The target is an FAD/FMN-containing dehydrogenase from Myxococcia.

Target sequence: MRWILLAAGPALLVALAAGGEPLAIGDRLEPVGLEDQHGESHTIDTAVKRLLFSRDMDGGDVLKEAVADQTGESLGALGAVYVADIHEMPGLVARLFAIPAMRKRAYPVLLDRDGTATANLPDEEGKATILVLDGLVLKEAHHLATVEAVRAQLGLAAREAD

Starting nanobody, numbered sequentially along the chain: EVQLQESGGGLVQAGGSLRLSCAASGSISSINLMGWYRQAPGKQREVVAVIRRGGYTNYVDSVKGRFTISRDNAKNTVYLQMNSLKPEDTAVYYCNVQYGKNDESQEWGKGTLVTVSS

A model of the two together, with the target as the first chain:
Amino acid sequence: MRWILLAAGPALLVALAAGGEPLAIGDRLEPVGLEDQHGESHTIDTAVKRLLFSRDMDGGDVLKEAVADQTGESLGALGAVYVADIHEMPGLVARLFAIPAMRKRAYPVLLDRDGTATANLPDEEGKATILVLDGLVLKEAHHLATVEAVRAQLGLAAREAD
Amino acid sequence: EVQLQESGGGLVQAGGSLRLSCAASGSISSINLMGWYRQAPGKQREVVAVIRRGGYTNYVDSVKGRFTISRDNAKNTVYLQMNSLKPEDTAVYYCNVQYGKNDESQEWGKGTLVTVSS
């Protein structure tokens, strides 16, 4: 007797990875390792509850301002990790200007320099993104245009406008 | 290949102004990043200012508020307006352009001397 293995075929679906469809609510992120602006390695794993994400300058500016009063410890207490996709930034600009400026922040910024690790993260042009995770399963995706909206989503006090 | 034509260097009193320009020509499809660098005697070449095709600019801290970089994409020309010049700005100024896939190609100008007397 011989069984026909209908291999359920390894996902030829394939991890259409780097250009594929954005993750949807209920999908699971794969764990990913990235270096921060200091060259320190971090892993986005099941301990992460919130992913703060930007793919462009405007979204990055909103996130930066919204968490300007935070530290690595205080973001960690929120279960939050900050990730920036900087693949469209010329390497010289990143090396000489952007990364040195990020080193002045009191928290890690995980850097996706080639755009592959974050390619499937949903975002909206010009907005900050907060992804709410549970065991790496995407529960909520928030695309936010203001510092106040980001802070409210994180449970932080409103910042004084100056 | 890309050729660069720099102009605008010279001798100026402290507090004065100069405007550098650099025109790129040759076989280019597009230039993604243009910039100015300088090298003082006995020092390493350092970045002064860069400008991306989309108009985003970056400056080294020592020139912020005094220098302005701009570009004309139709002419592939980059400019550096240097105001409130100081003796420590004395250097040979070099134009650089980066182009091609992932900005892996680059070209340097021959340099133009800027001397700021006190």

All structures and outcomes here are computed predictions, with nothing measured in the laboratory.

The first mutant, L33K/Q98D, is a poorer predicted binder than the starting design. Binder L33 in CDR1 rests against target L92 and V93, while Q98 in CDR3 only grazes L92. The mutant cannot be placed reliably, possibly because it brings two charges up to a nonpolar surface.

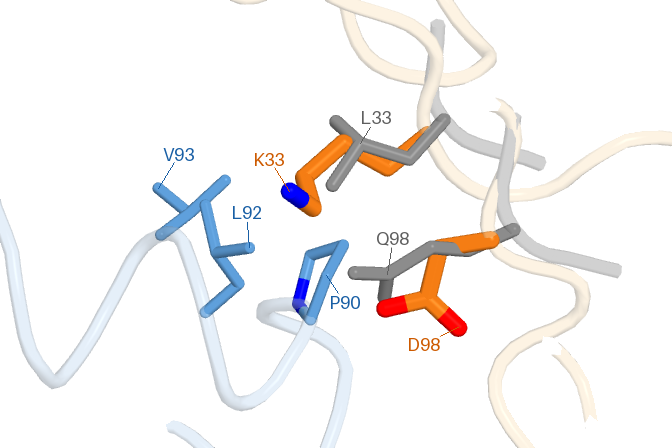
L33K/Q98D is overlaid near target P90, L92 and V93, with old side chains gray, new ones orange and target residues blue. The close-ups each come from a single predicted structure, whose polar contacts are dashed; some don't hold up in repeat predictions, and the text doesn't count them.

N58L/Y59F, in CDR2, also gives a poorer predicted binder than the start. Binder N58 lies against target F97, which Y59 just brushes. Both changes remove polar groups, which might seem to suit an aromatic neighbor, but no clear binding mode emerges and the contacts do not explain why.

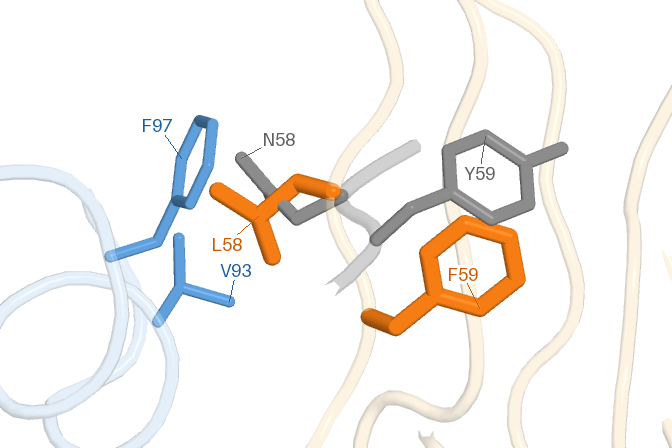
N58L/Y59F is shown with target V93 and F97.

With R52L/S105Y, the nanobody is a poorer predicted binder. Its CDR2 residue R52 originally leans on target P90 and V93, whereas S105 in CDR3 has no consistent partner. The mutant's placement is uncertain, so the effect of shortening one side chain cannot be separated from that of enlarging the other.

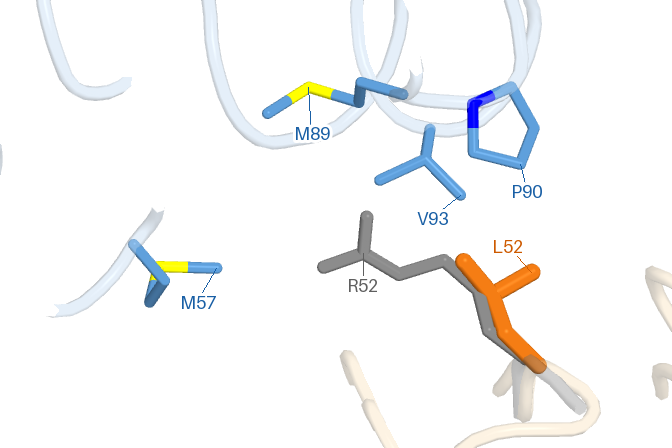
R52L is overlaid near target M57, M89, P90 and V93.

R52E/Y59E is likewise a poorer predicted binder. It reverses the charge beside target P90 and V93 and adds another acid near target F97. These nonpolar residues offer carboxylates little in exchange for lost water, which may be why no dependable complex results.

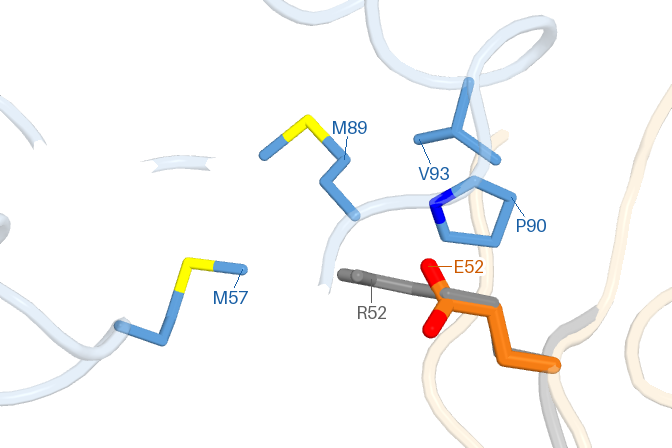
R52E is superimposed beside target M57, M89, P90 and V93.

N58F/Y59F makes a poorer predicted binder than the start. Two phenyl rings replace the amide that meets target F97 and the phenol at its edge. Without a trustworthy structure, it is unclear whether either ring reaches F97 or which change is responsible.

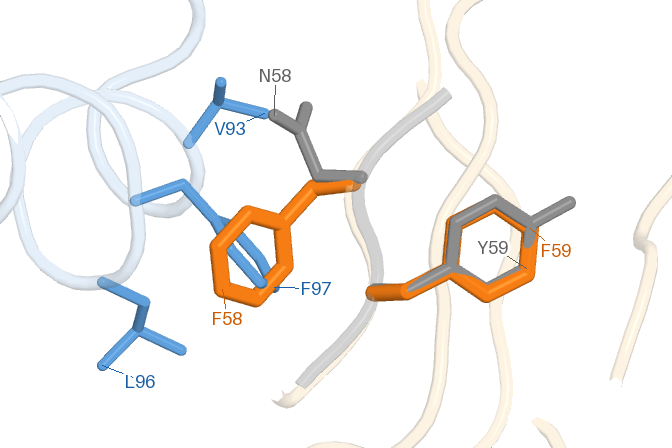
N58F/Y59F is overlaid near target V93, L96 and F97.

The L33I/Y56D mutant is a poorer predicted binder. Isoleucine moves the branch point of the side chain facing target L92 and V93, and aspartate removes the CDR2 ring that sits against target M57. Either could disturb the fit and leave the binding mode unresolved.

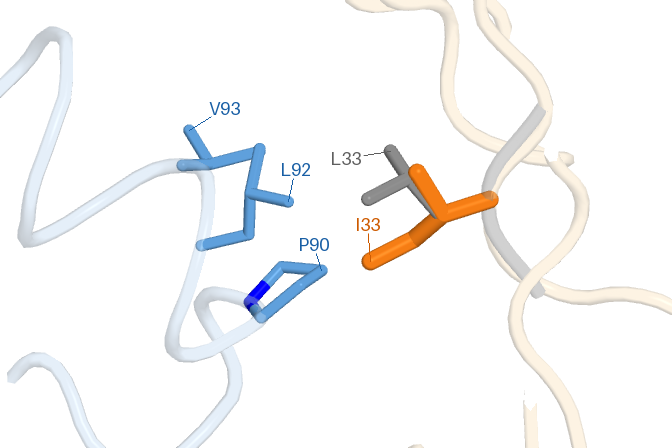
L33I is overlaid near target P90, L92 and V93.

Combining changes in two loops, L33S/N58V yields a poorer predicted binder. Serine offers target L92 and V93 much less nonpolar surface than leucine, and valine replaces the amide beside target F97. Lost packing is a plausible cause, although the new contacts cannot be established.

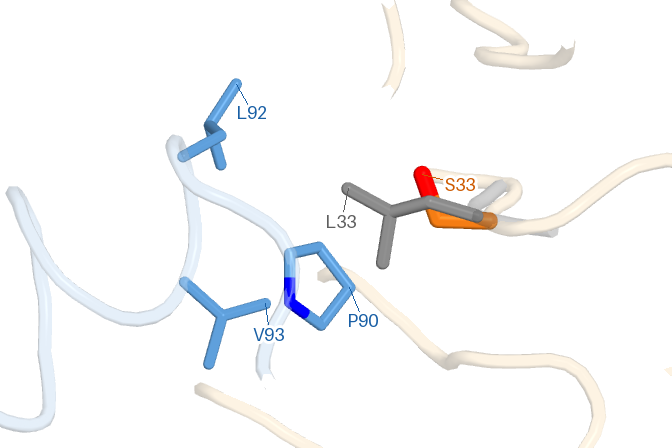
L33S is superimposed beside target P90, L92 and V93.

L33G/Y59R is a poorer predicted binder as well. Glycine removes the side chain that meets target L92 and V93 and may loosen CDR1, while arginine brings a charge near target F97. Either could account for the lack of a well-defined complex.

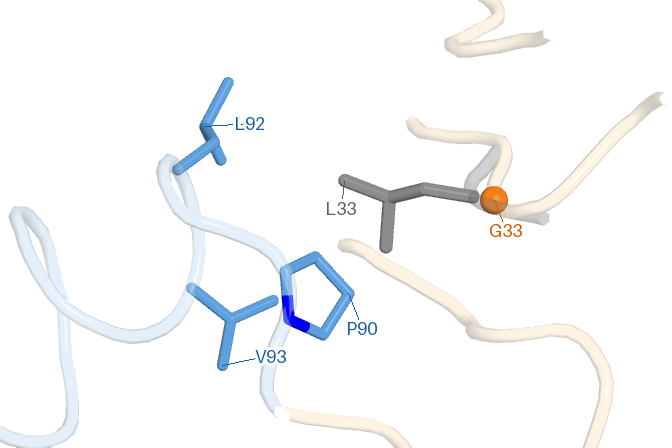
L33G is overlaid near target P90, L92 and V93.

L33F/D103E produces a poorer predicted binder. The CDR3 change lengthens an acid that scarcely reaches target P90, while phenylalanine puts a rigid ring where leucine meets target L92 and V93. Crowding is possible, but the mutant's position is too uncertain to confirm it.

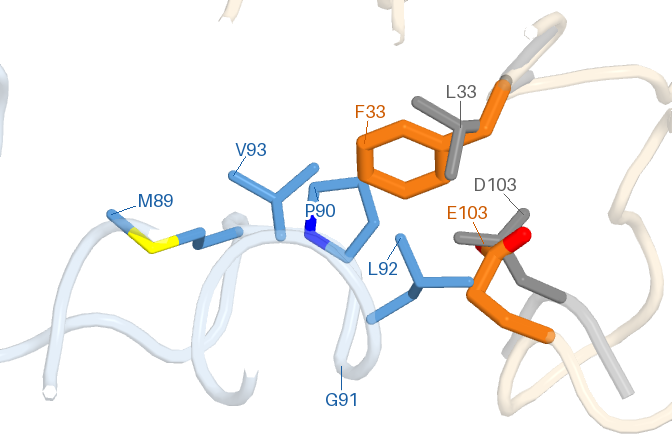
L33F/D103E is overlaid near target M89, P90, G91, L92 and V93.

R52N/N58V is another poorer predicted binder. Asparagine lacks the long aliphatic stem that arginine can offer target P90 and V93, and valine branches close to the backbone beside target F97. Both may have too little reach, though no reliable structure shows this.

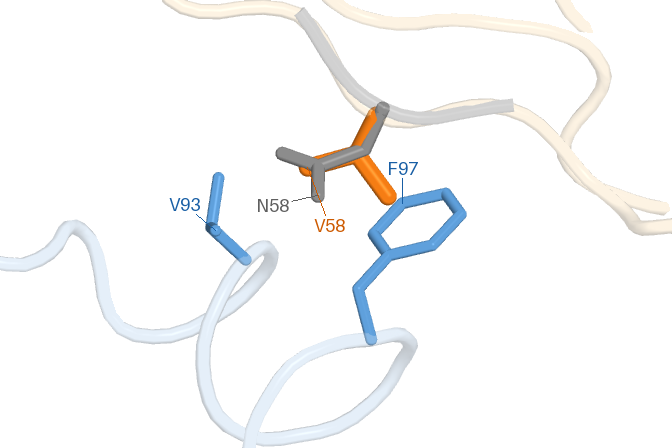
N58V is superimposed beside target V93 and F97.

V50Y/Y59R is a poorer predicted binder than the start, which remains the best design so far. Binder V50 in CDR2 lightly touches target L92, V93 and F97, and tyrosine may be too large for that space. The arginine near F97 could equally underlie the uncertain placement.

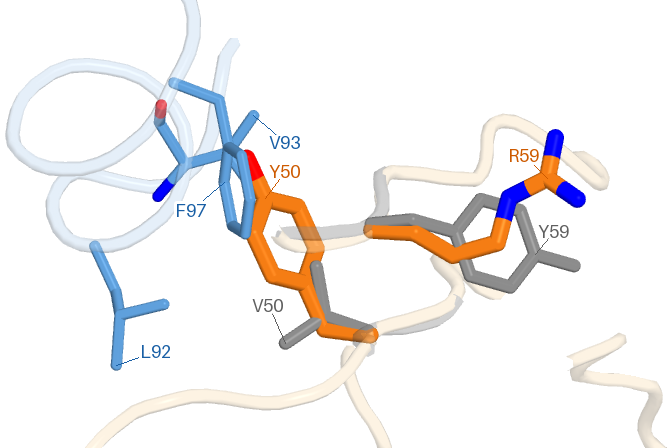
V50Y/Y59R is overlaid near target L92, V93 and F97.

M34T/K101V is a far better predicted binder and becomes the best design so far. In CDR3, K101 has no lasting target contact, but V101 nestles against target E88 and M89 and forms a backbone-to-backbone hydrogen bond with target G91. Valine favors an extended backbone, which may help align the loop with this stretch of the target. Elsewhere, binder R52 gains contact with target M89, and framework V47 loses target L96 and F97.

The new contacts point to V101 as the likelier cause. CDR1 position 34 has no steady partner before or after, but threonine could act through loop shape, and neither change is tested alone.

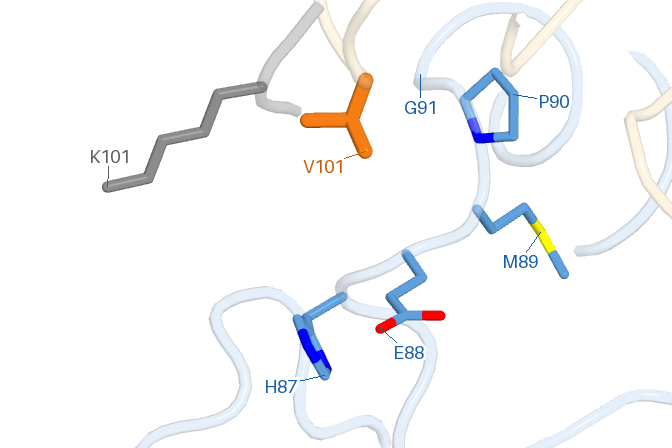
K101V is shown with target H87, E88, M89, P90 and G91, with the old binder superimposed.

Y56R/N58F, added to M34T/K101V, gives a far poorer predicted binder. In the parent, binder Y56 rests on target M57 and hydrogen bonds to target D58, while binder N58 meets target F97. Arginine could in principle pair with the aspartate, but no convincing complex appears. Losing the tyrosine's two roles is a possible explanation.

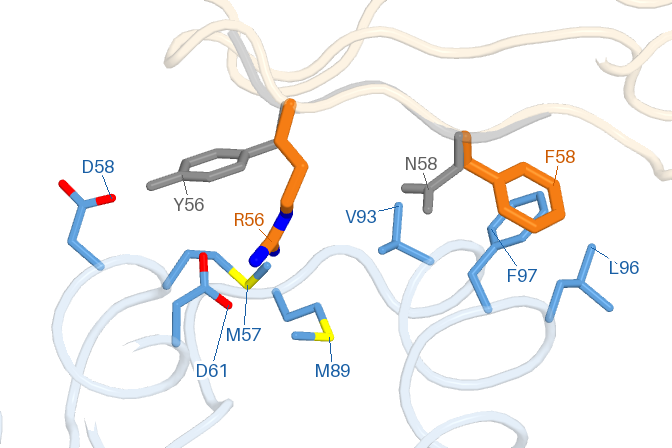
Y56R/N58F is overlaid near target M57, D58, D61, V93 and F97.

Against the best design so far, L33Y/N58V is a far poorer predicted binder. Binder L33 now sits against target P90 and V93, where a bulky phenol may not fit. Valine also alters the side chain facing target F97, and the unresolved binding mode leaves both changes suspect.

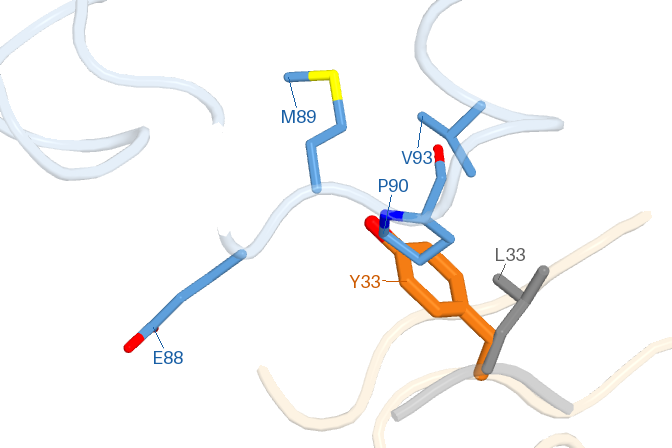
L33Y is overlaid near target E88, M89, P90 and V93.

L33F/N58R is also a far poorer predicted binder, with no settled position on the target. A ring again replaces the leucine beside target P90 and V93, and a charge replaces the amide beside target F97. Excess bulk, the cost of burying arginine, or both could contribute.

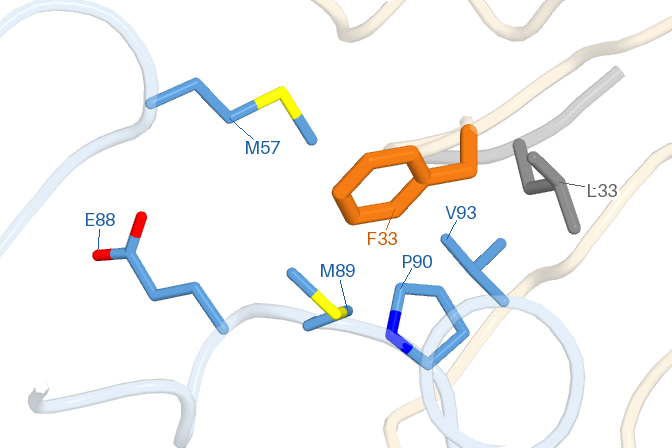
L33F is shown with target M57, E88, M89, P90 and V93.

V50Y/V101I leaves the nanobody a far poorer predicted binder. Isoleucine adds one carbon to the residue engaging target E88, M89 and G91, and tyrosine adds much more bulk near target L92, V93 and F97. Neither mutant containing V50Y is placed reliably, which suggests crowding there without clearing isoleucine.

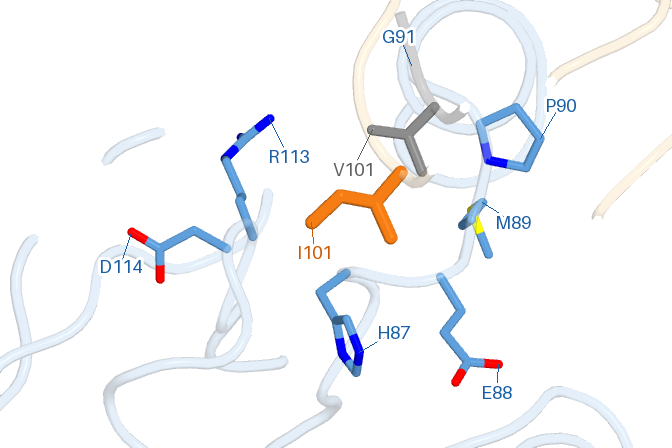
V101I is shown with target H87 through G91, R113 and D114.

With N32Y/N58L, the result is a far poorer predicted binder. Binder N32 in CDR1 skims target E88 and P90, so a tyrosine might intrude on the stretch that V101 uses. Leucine beside target F97 may also fit badly, but the new contacts are too uncertain to tell.

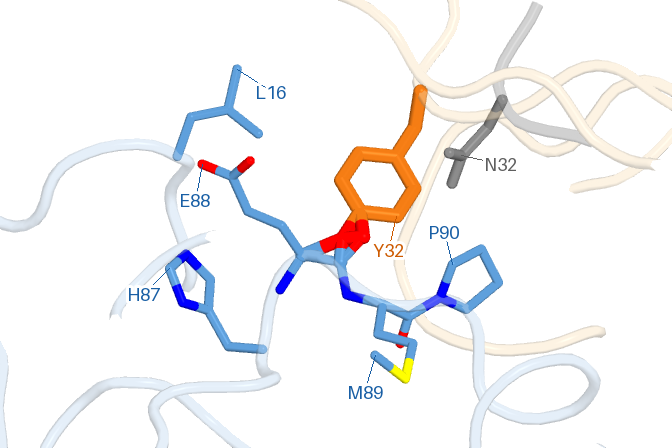
N32Y is shown with target L16, H87, E88, M89 and P90.

R52L/N58F is a better predicted binder than the best design so far, and both changes are kept. Binder R52 spans target M89, P90 and V93, whereas L52 retains only P90. F58 keeps the contact with target F97 and extends to V93, covering nonpolar surface with an aromatic ring. Binder V50 also closes onto target L92, and Y56 gains hydrogen bonds to the backbone of target M57 and D58.

Each change appears earlier in poorer predicted binders with other partners. The shorter leucine may make room for phenylalanine at target V93, and M34T/K101V may also be needed, but no mutant isolates these effects.

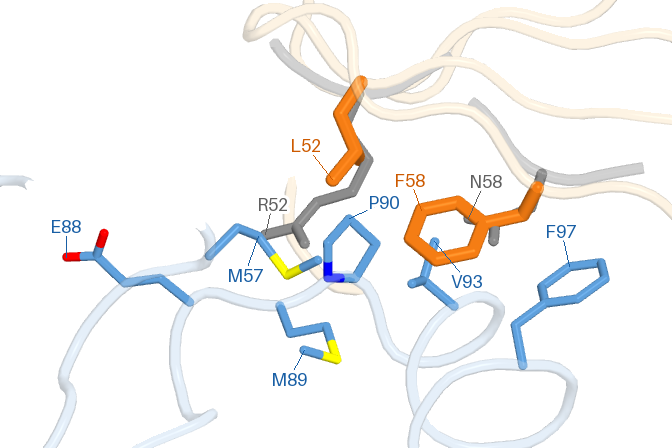
R52L/N58F is shown with target M57, E88, M89, P90, V93 and F97.

The best design overall carries M34T/R52L/N58F/K101V. It is a far better predicted binder than the start, with a confidently modelled interface.

Final sequence: EVQLQESGGGLVQAGGSLRLSCAASGSISSINLTGWYRQAPGKQREVVAVILRGGYTFYVDSVKGRFTISRDNAKNTVYLQMNSLKPEDTAVYYCNVQYGVNDESQEWGKGTLVTVSS

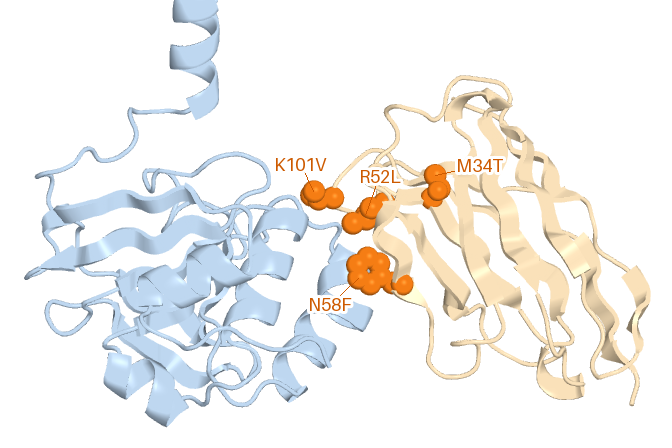
The final complex has the target in pale blue and the binder in pale orange, with side chains that differ from the start as orange spheres.

The predictions favor a closely fitted nonpolar surface over target P90, L92, V93 and F97. Medium-sized aliphatic side chains suit binder positions 33 and 52, with L33 against P90 and V93 and L52 against P90. The binder's small V50 and framework Y37 meet target L92, its aromatic F58 spans V93 and F97, and its framework V60 adds contact with F97.

Hydrogen bonds accompany this packing at two sites. Tyrosine is favored at binder position 56, where it lies against target M57, D58 and D61, bonding to both aspartates and to the backbone of M57 and D58. Valine is favored at 101, where it touches target E88 and pairs with the backbone of G91, and T34 is best retained alongside it.

The predictions disfavor mutants that replace L33, enlarge V50 to tyrosine, exchange Y56 for a charged residue, alter Y59 or add charges beside the nonpolar patch. Each caution rests on paired changes, so none convicts a single substitution. Added hydrophobicity is not enough in itself: L52 and F58 improve predicted binding only when tried together, in the design that already carries T34 and V101.